Q: What surface does this nanobody cover on its target, a phage tail assembly protein?

The target sequence is: METITLTKAITVKGKEVDKIELDFNSVTGQDMINAETEARAAGDQSPSVLLSMKYQAALAAKIIGISYDDVIGLPGEDFKKIVLPVANFLLS

The starting binder is: EVQLVESGGGLVQPGRSLTLSCAASGFAISDYNVGWYRQAPGKQRELVAAIILDEPLYADSVKGRFTISRDNAKNSIYLQMNSLRPEDTALYYCAADYKDTGRGYWGQGTQVTVSS

A model of the two together, with the target as the first chain:
Amino acid sequence: METITLTKAITVKGKEVDKIELDFNSVTGQDMINAETEARAAGDQSPSVLLSMKYQAALAAKIIGISYDDVIGLPGEDFKKIVLPVANFLLS
Amino acid sequence: EVQLVESGGGLVQPGRSLTLSCAASGFAISDYNVGWYRQAPGKQRELVAAIILDEPLYADSVKGRFTISRDNAKNSIYLQMNSLRPEDTALYYCAADYKDTGRGYWGQGTQVTVSS
């Protein structure tokens, strides 16, 4: 589990939070397949999802419990803090 | 025209080093996520090294042996491969992914063979 401190609080399941916990132990293969589908629908054309920030954002959204649009709408600094751990998980 | 061209592959003995280069044209590599993939015969293509949002990341199988780098002035991506093993034998591809569109580009590949 990795804890990310946001520069701007967001709403997660009705609660305003400034810390996000990324629990990679909870990720299933179905989550990854669903994230690929959502990234493709958002315009991702990459033949490999591992470099795709759209895929990384979609998987992060599922882990956090917020929408894809909420993730891509984050301030750039916060977006970076979220997608890089996801990319690292996918490489490990 | 967008193009990625890999070079620097070859036949080397175990324990030796190689540097792969990837020259990009038609776009500026500085704004993109970039990576090196490899594909061994009969296996799926795998990402071995990437620069994502300026952070270098590596697959566990190559950590400590491979180093990815980018030279924005030369519009090129490099992979320094040290302590090569027979298991590193593969066709190596560079790739770039547009941040904004999710469009990915691949090179043709350069063969690396590690063998006595």
């Amino acid at each position: 589990m990795e804890t990310i401190t946001l520069t701007k609080a967001i709403t997660v399941k009705g609660k305003e939070v400034d810390k996000i916990e990324l629990d990679f132990n909870s990720v299933t293969g179905q989550d990854m397949i669903n994230a690929e589908t959502e990234a493709r629908a958002a315009g991702d054309q990459s033949p490999s999802v591992l470099l795709s920030m759209k895929y990384q954002a979609a998987l992060a959204a599922k882990i956090i419990g917020i929408s894809y649009d909420d993730v891509i709408g984050l301030p750039g600094e916060d977006f970076k803090k979220i997608v890089l751990p996801v990319a690292n998980f996918l490489l490990s | 025209e967008v193009q990625l061209v890999e070079s620097g592959g070859g036949l080397v003995q175990p324990g030796r080093s190689l540097t792969l280069s990837c020259a990009a044209s038609g776009f500026a590599i500085s704004d993109y996520n970039v990576g090196w993939y490899r594909q061994a015969p009969g296996k799926q293509r795998e990402l071995v090294a990437a620069i994502i949002l300026d952070e270098p990341l590596y697959a566990d199988s190559v950590k400590g042996r491979f180093t990815i780098s980018r030279d924005n002035a030369k519009n090129s991506i490099y992979l320094q491969m040290n302590s090569l093993r027979p298991e590193d034998t593969a066709l190596y591809y560079c790739a770039a992914d547009y941040k904004d569109t999710g469009r990915g580009y691949w090179g043709q590949g350069t063969q690396v063979t590690v063998s006595s």

A: It covers a loop and short helical stretch from Gly43 to Gln56, plus a helix face from Lys80 to Leu91. Numbering is sequential along each chain, with no antibody scheme. All structures and outcomes here are computed predictions, unverified by measurement.

Q: What happens with N33Y, A95W and T101Y? Binder Asn33 hydrogen-bonds to the backbone of target Leu51, while Ala95 and Thr101 only graze the target.

A: Predicted binding deteriorates, and no reliable pose emerges. Three added aromatics may crowd the interface. The starting design remains the current lead.

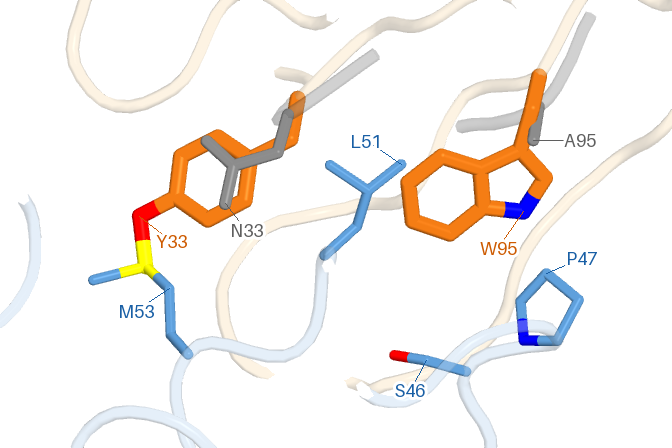
N33Y and A95W near target Leu51 and Met53, with old side chains gray, new ones orange and target residues blue. In every panel, a dashed line is a polar contact in that particular model; the text goes by what most predictions agree on, which may be fewer bonds.

Q: Binder Leu53 rests against target Met53 and Lys80. Is the L53I mutant worse?

A: No, it is predicted to be about equivalent, and is not kept. Isoleucine, similarly sized and hydrophobic, touches the same pair.

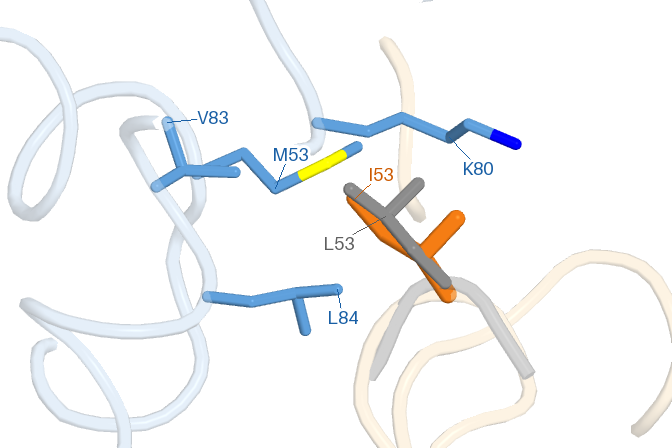
L53I beside target Met53 and Lys80.

Q: What would you expect from D97T, K99H and G102S? Binder Asp97 contacts target Leu51 and Ser52 near Asp44, Lys99 touches target Met53, and Gly102 makes backbone hydrogen bonds with target Gln45 and Ser46.

A: Expect stronger binding, making this the current lead. Thr97 meets target Ser46, His99 keeps target Met53, and Ser102 grazes target Gln45. Binder Asp100 and Thr101 gain hydrogen bonds to target Lys54 and Asp44, respectively. Relieving repulsion from Asp44 may help, though no swap is isolated.

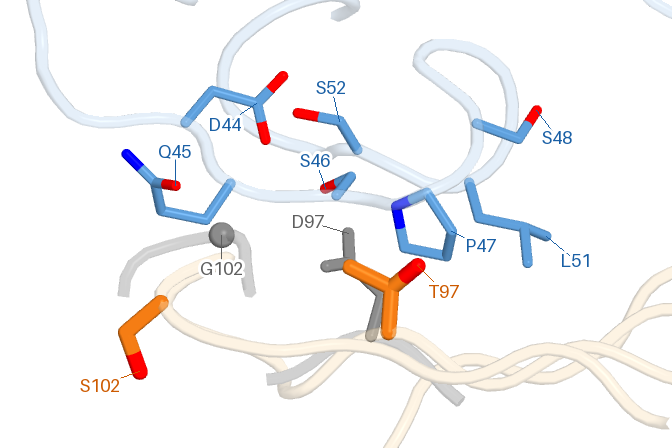
D97T and G102S near target Asp44, Gln45 and Ser46.

Q: Is L57F neutral? Binder Leu57 lies against target Ala87, Asn88 and Leu91.

A: No, it is predicted to be severely detrimental, with no dependable pose. A rigid ring may not fit against this helix.

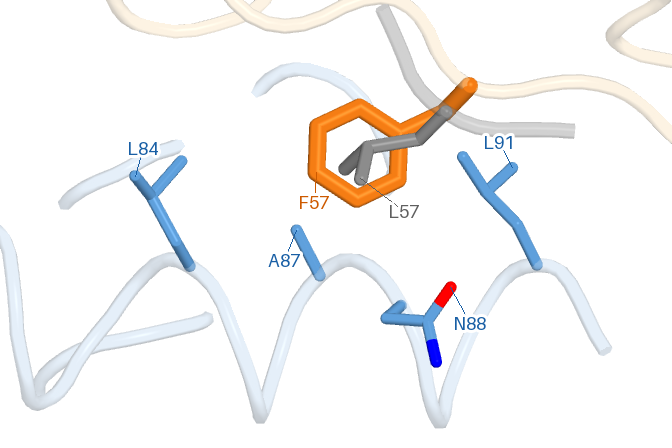
L57F beside target Ala87, Asn88 and Leu91.

Q: What happens with I52W, E55F and T101H? Binder Ile52 and Glu55 touch target Leu84, and Thr101 hydrogen-bonds to target Asp44 and Gln45.

A: Predicted binding deteriorates sharply. The pose is uncertain, but the larger rings could crowd both helix and loop.

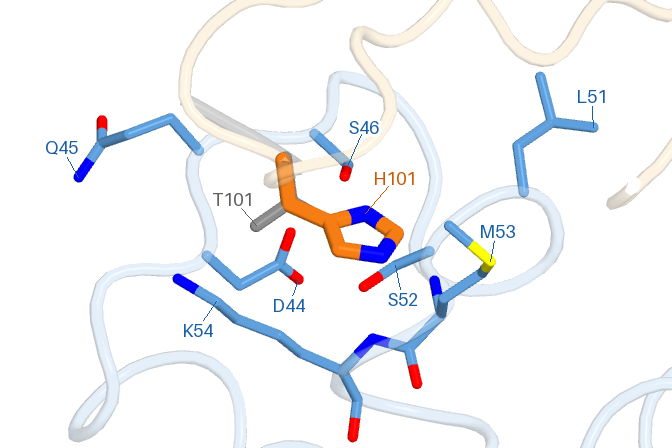
T101H, laid onto the earlier design's pose, near target Asp44, Gln45 and Lys54.

Q: Is the A95F, S102H and R103T mutant worse than the current lead? Binder Ala95 skims target Leu51, and the other two skim target Gln45.

A: Yes, it is predicted to be far worse, and cannot be placed reliably. Light contact may not mean there is room for a ring.

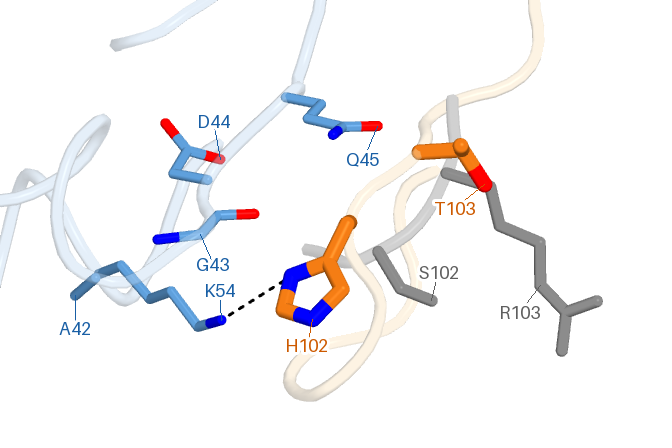
S102H and R103T near target Asp44 and Gln45.

Q: What would you expect from G35H and A59E? Binder Gly35 and Ala59 just reach target Leu51 and Leu91, respectively.

A: Expect much weaker binding. No trustworthy pose results, but larger polar groups plausibly suit these leucines poorly.

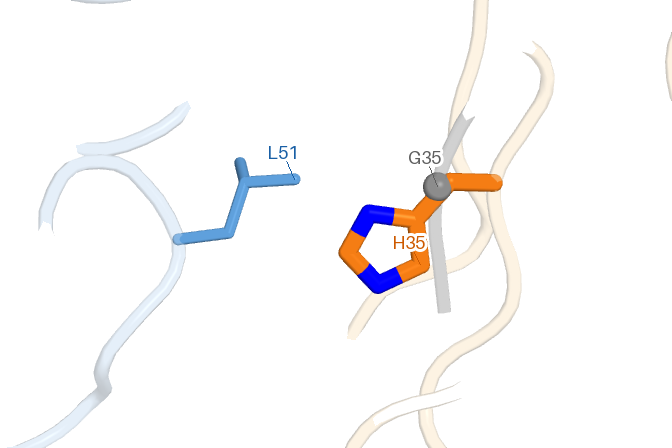
G35H beside target Leu51.

Q: Are N33V, S102Q and G104V neutral together? Binder Asn33 now grazes target Leu51 and Met53, while Ser102 and Gly104 brush the target loop around Gln45.

A: No, they are predicted to be very detrimental, leaving the pose unresolved. Losing glycine's flexibility is one possible cause.

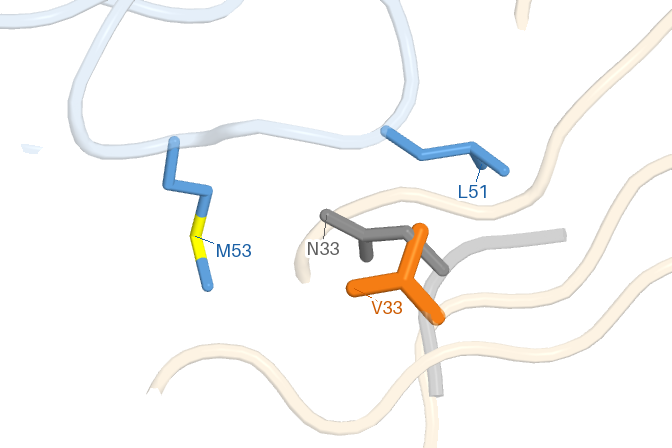
N33V near target Leu51 and Met53.

Q: What happens with Y98H? Binder Tyr98 has no lasting target contact.

A: Predicted binding improves, and this becomes the current lead. His98 has no lasting contact either, so the effect is presumably indirect. Binder Thr97 shifts from target Ser46 to Leu51 and Ser52, and binder Ser102 reaches target Asp44, although some other contacts lapse.

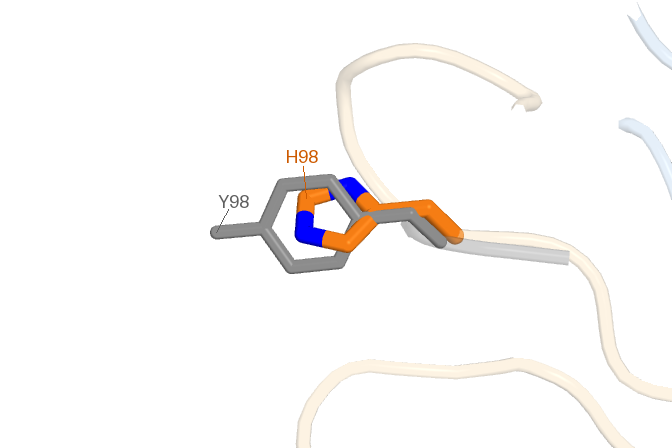
Y98H, with no target residue close enough to draw.

Q: Is the T97D and D100R mutant worse? Binder Thr97 sits against target Leu51 and Ser52, and Asp100 grazes target Lys54.

A: Yes, it is predicted to be worse. Asp97 keeps those contacts and hydrogen-bonds to target Ser46, but brings negative charge near target Asp44. Arg100 grazes the likewise positive Lys54. Either charge pairing could contribute.

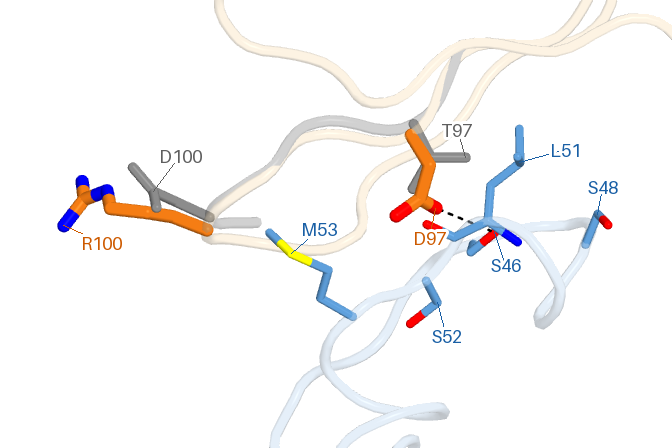
T97D and D100R with target Ser46, Leu51 and Ser52.

Q: What would you expect from H99L? Binder His99 leans on target Met53.

A: Expect weaker binding. Leucine still touches Met53, and the binder gains contacts elsewhere, so the contacts do not explain the decline.

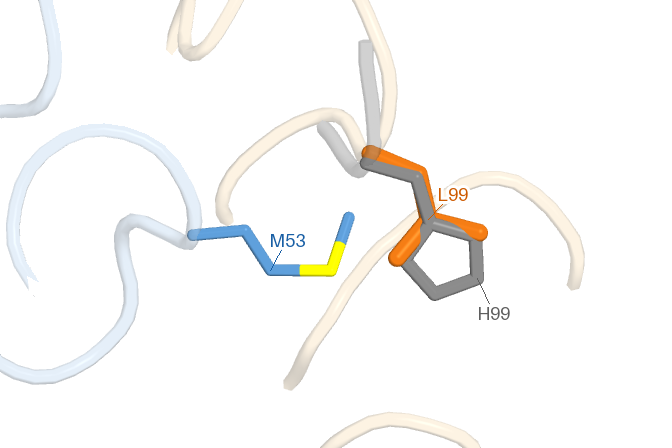
H99L beside target Met53.

Q: Are I52L and S102R neutral? Binder Ile52 touches target Leu51 and Leu84. Ser102 lies against target Asp44 and Lys54, hydrogen-bonding to target Ser46 and Ser52.

A: No, the predicted harm is large. Leu52 loses target Leu51, while Arg102 gives up serine's bonds and puts positive charge near target Lys54. Both poorer fit and repulsion may matter.

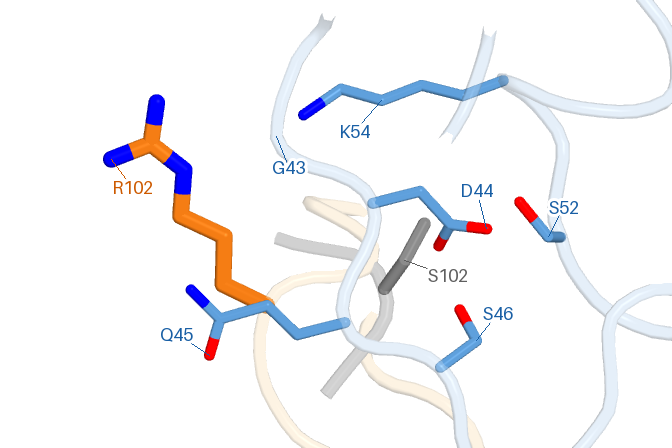
S102R among target Asp44, Ser46, Ser52 and Lys54.

Q: What happens with V34L and L53I? Binder Val34 skims target Leu51, and Leu53 contacts target Met53 and Lys80.

A: Predicted binding improves, so both join the current lead. The new residues keep those contacts, and binder Asp54 gains a salt bridge to target Lys80. Since L53I alone is about neutral in the starting design, the gain may depend on V34L or the changed context.

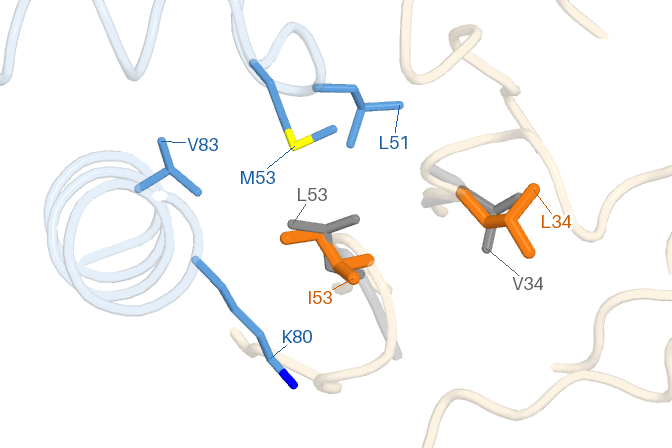
L53I and V34L with target Leu51, Met53 and Lys80.

Q: Is the L57N and D100G mutant worse? Binder Leu57 spans target Ala87, Asn88 and Leu91, while Asp100 brushes target Lys54.

A: Yes, it is predicted to be far worse. Asn57 retains only target Leu91, and the salt bridge disappears, although Gly100 makes a backbone hydrogen bond to target Lys54. Reduced hydrophobic cover of the helix is a plausible contributor.

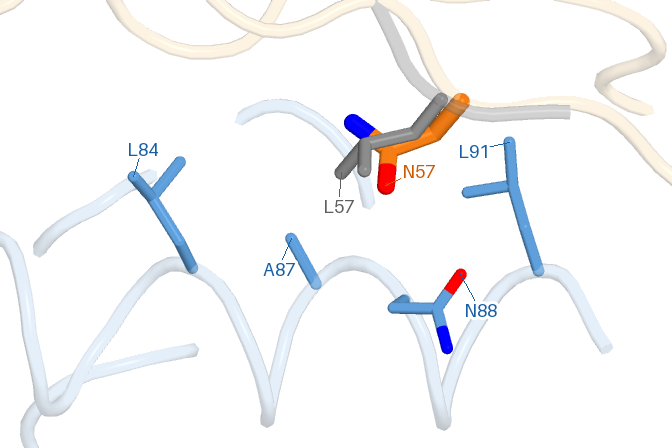
L57N beside target Ala87, Asn88 and Leu91.

Q: What would you expect from N33V and D54E? Binder Asn33 bonds to target Leu51's backbone, and Asp54 pairs with target Lys80.

A: Expect much weaker binding, with no convincing pose. Valine's side chain cannot hydrogen-bond, and the longer glutamate may misplace the charge.

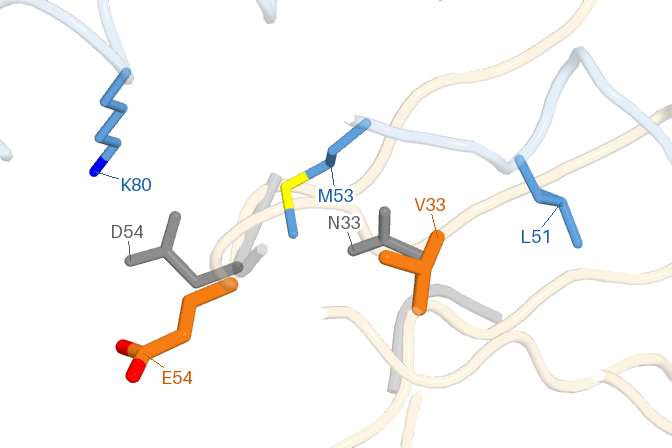
N33V and D54E with target Leu51, Met53 and Lys80.

Q: Is H99L neutral in the current lead, where binder His99 still touches target Met53?

A: No, it is again predicted to be detrimental. Leucine preserves that contact, leaving the cause unclear.

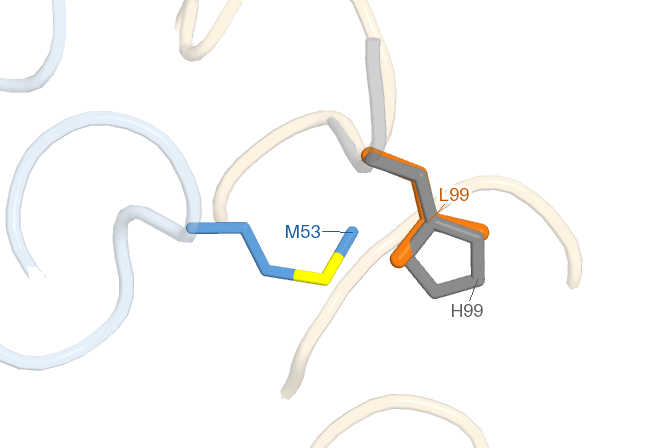
H99L next to target Met53.

Q: What happens with A59M, T97H and T101Q? Binder Thr97 contacts target Leu51 and Ser52, Ala59 grazes target Leu91, and Thr101 skims target Gly43, Gln45 and Lys54.

A: Predicted binding deteriorates. Met59 and Gln101 remain marginal, while His97 adds a hydrogen bond to target Asp44. Binder Ser102 trades its bonds with target Ser46 and Ser52 for ones with Gly43, Asp44 and Lys54, perhaps a poorer arrangement.

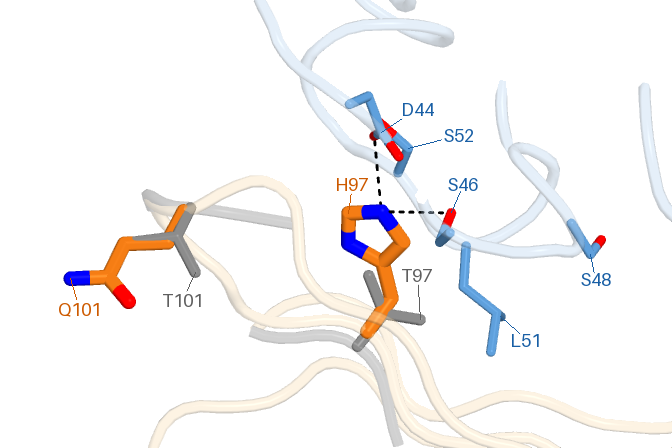
T97H and T101Q with target Asp44, Leu51 and Ser52.

Q: Is the N33D and I52V mutant worse? Binder Asn33 bonds to target Leu51's backbone, and Ile52 touches target Leu51, Leu84 and Ala87.

A: Yes, it is predicted to be far worse. Asp33 touches Leu51 without the bond, and Val52 reaches only Leu84. Binder Tyr37 and Leu47 also lose Leu51, and the salt bridge breaks. The fit around that target leucine probably loosens.

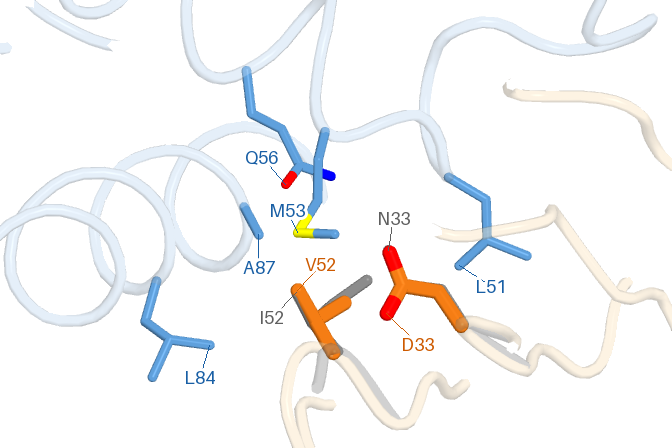
I52V and N33D near target Leu51, Leu84 and Ala87.

Q: Which design comes out best overall?

A: The one carrying V34L, L53I, D97T, Y98H, K99H and G102S. It is predicted to bind far better than the start, with moderate confidence in its interface.

Its sequence is: EVQLVESGGGLVQPGRSLTLSCAASGFAISDYNLGWYRQAPGKQRELVAAIIIDEPLYADSVKGRFTISRDNAKNSIYLQMNSLRPEDTALYYCAATHHDTSRGYWGQGTQVTVSS

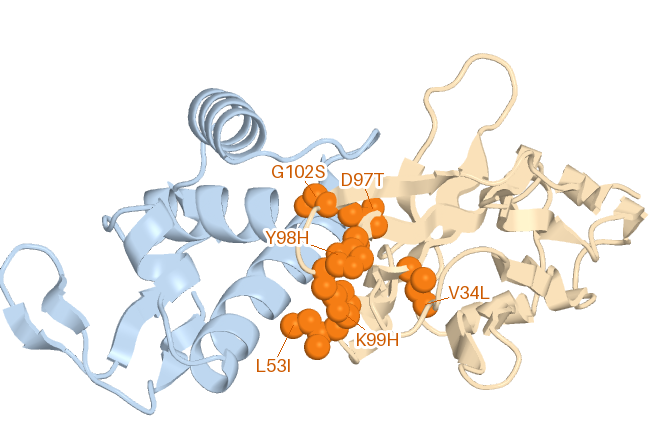
The final complex, with the target pale blue, the binder pale orange and side chains that differ from the start as orange spheres.

Q: What does this target want from a binder?

A: The predictions favor closely fitted hydrophobic contacts. Binder Tyr37, Leu47 and Ile52 surround target Leu51, and binder Trp106 covers target Pro47 and Ser48. Against the target helix, they favor binder Leu57 and Ile52, although Ile52 is only ever swapped in combination. Leucine or isoleucine suits binder position 53.

Around that core, they favor specific polar partners: binder Asn33 for target Leu51's backbone, Asp54 for target Lys80, and small, uncharged Thr97 and Ser102 against the target loop. Histidine is preferred over tyrosine at binder position 98 and over leucine at 99.

Mutants that put negative charge near target Asp44, positive charge near target Lys54, or bulky rings beside target Leu51 or the helix are all predicted to fare worse.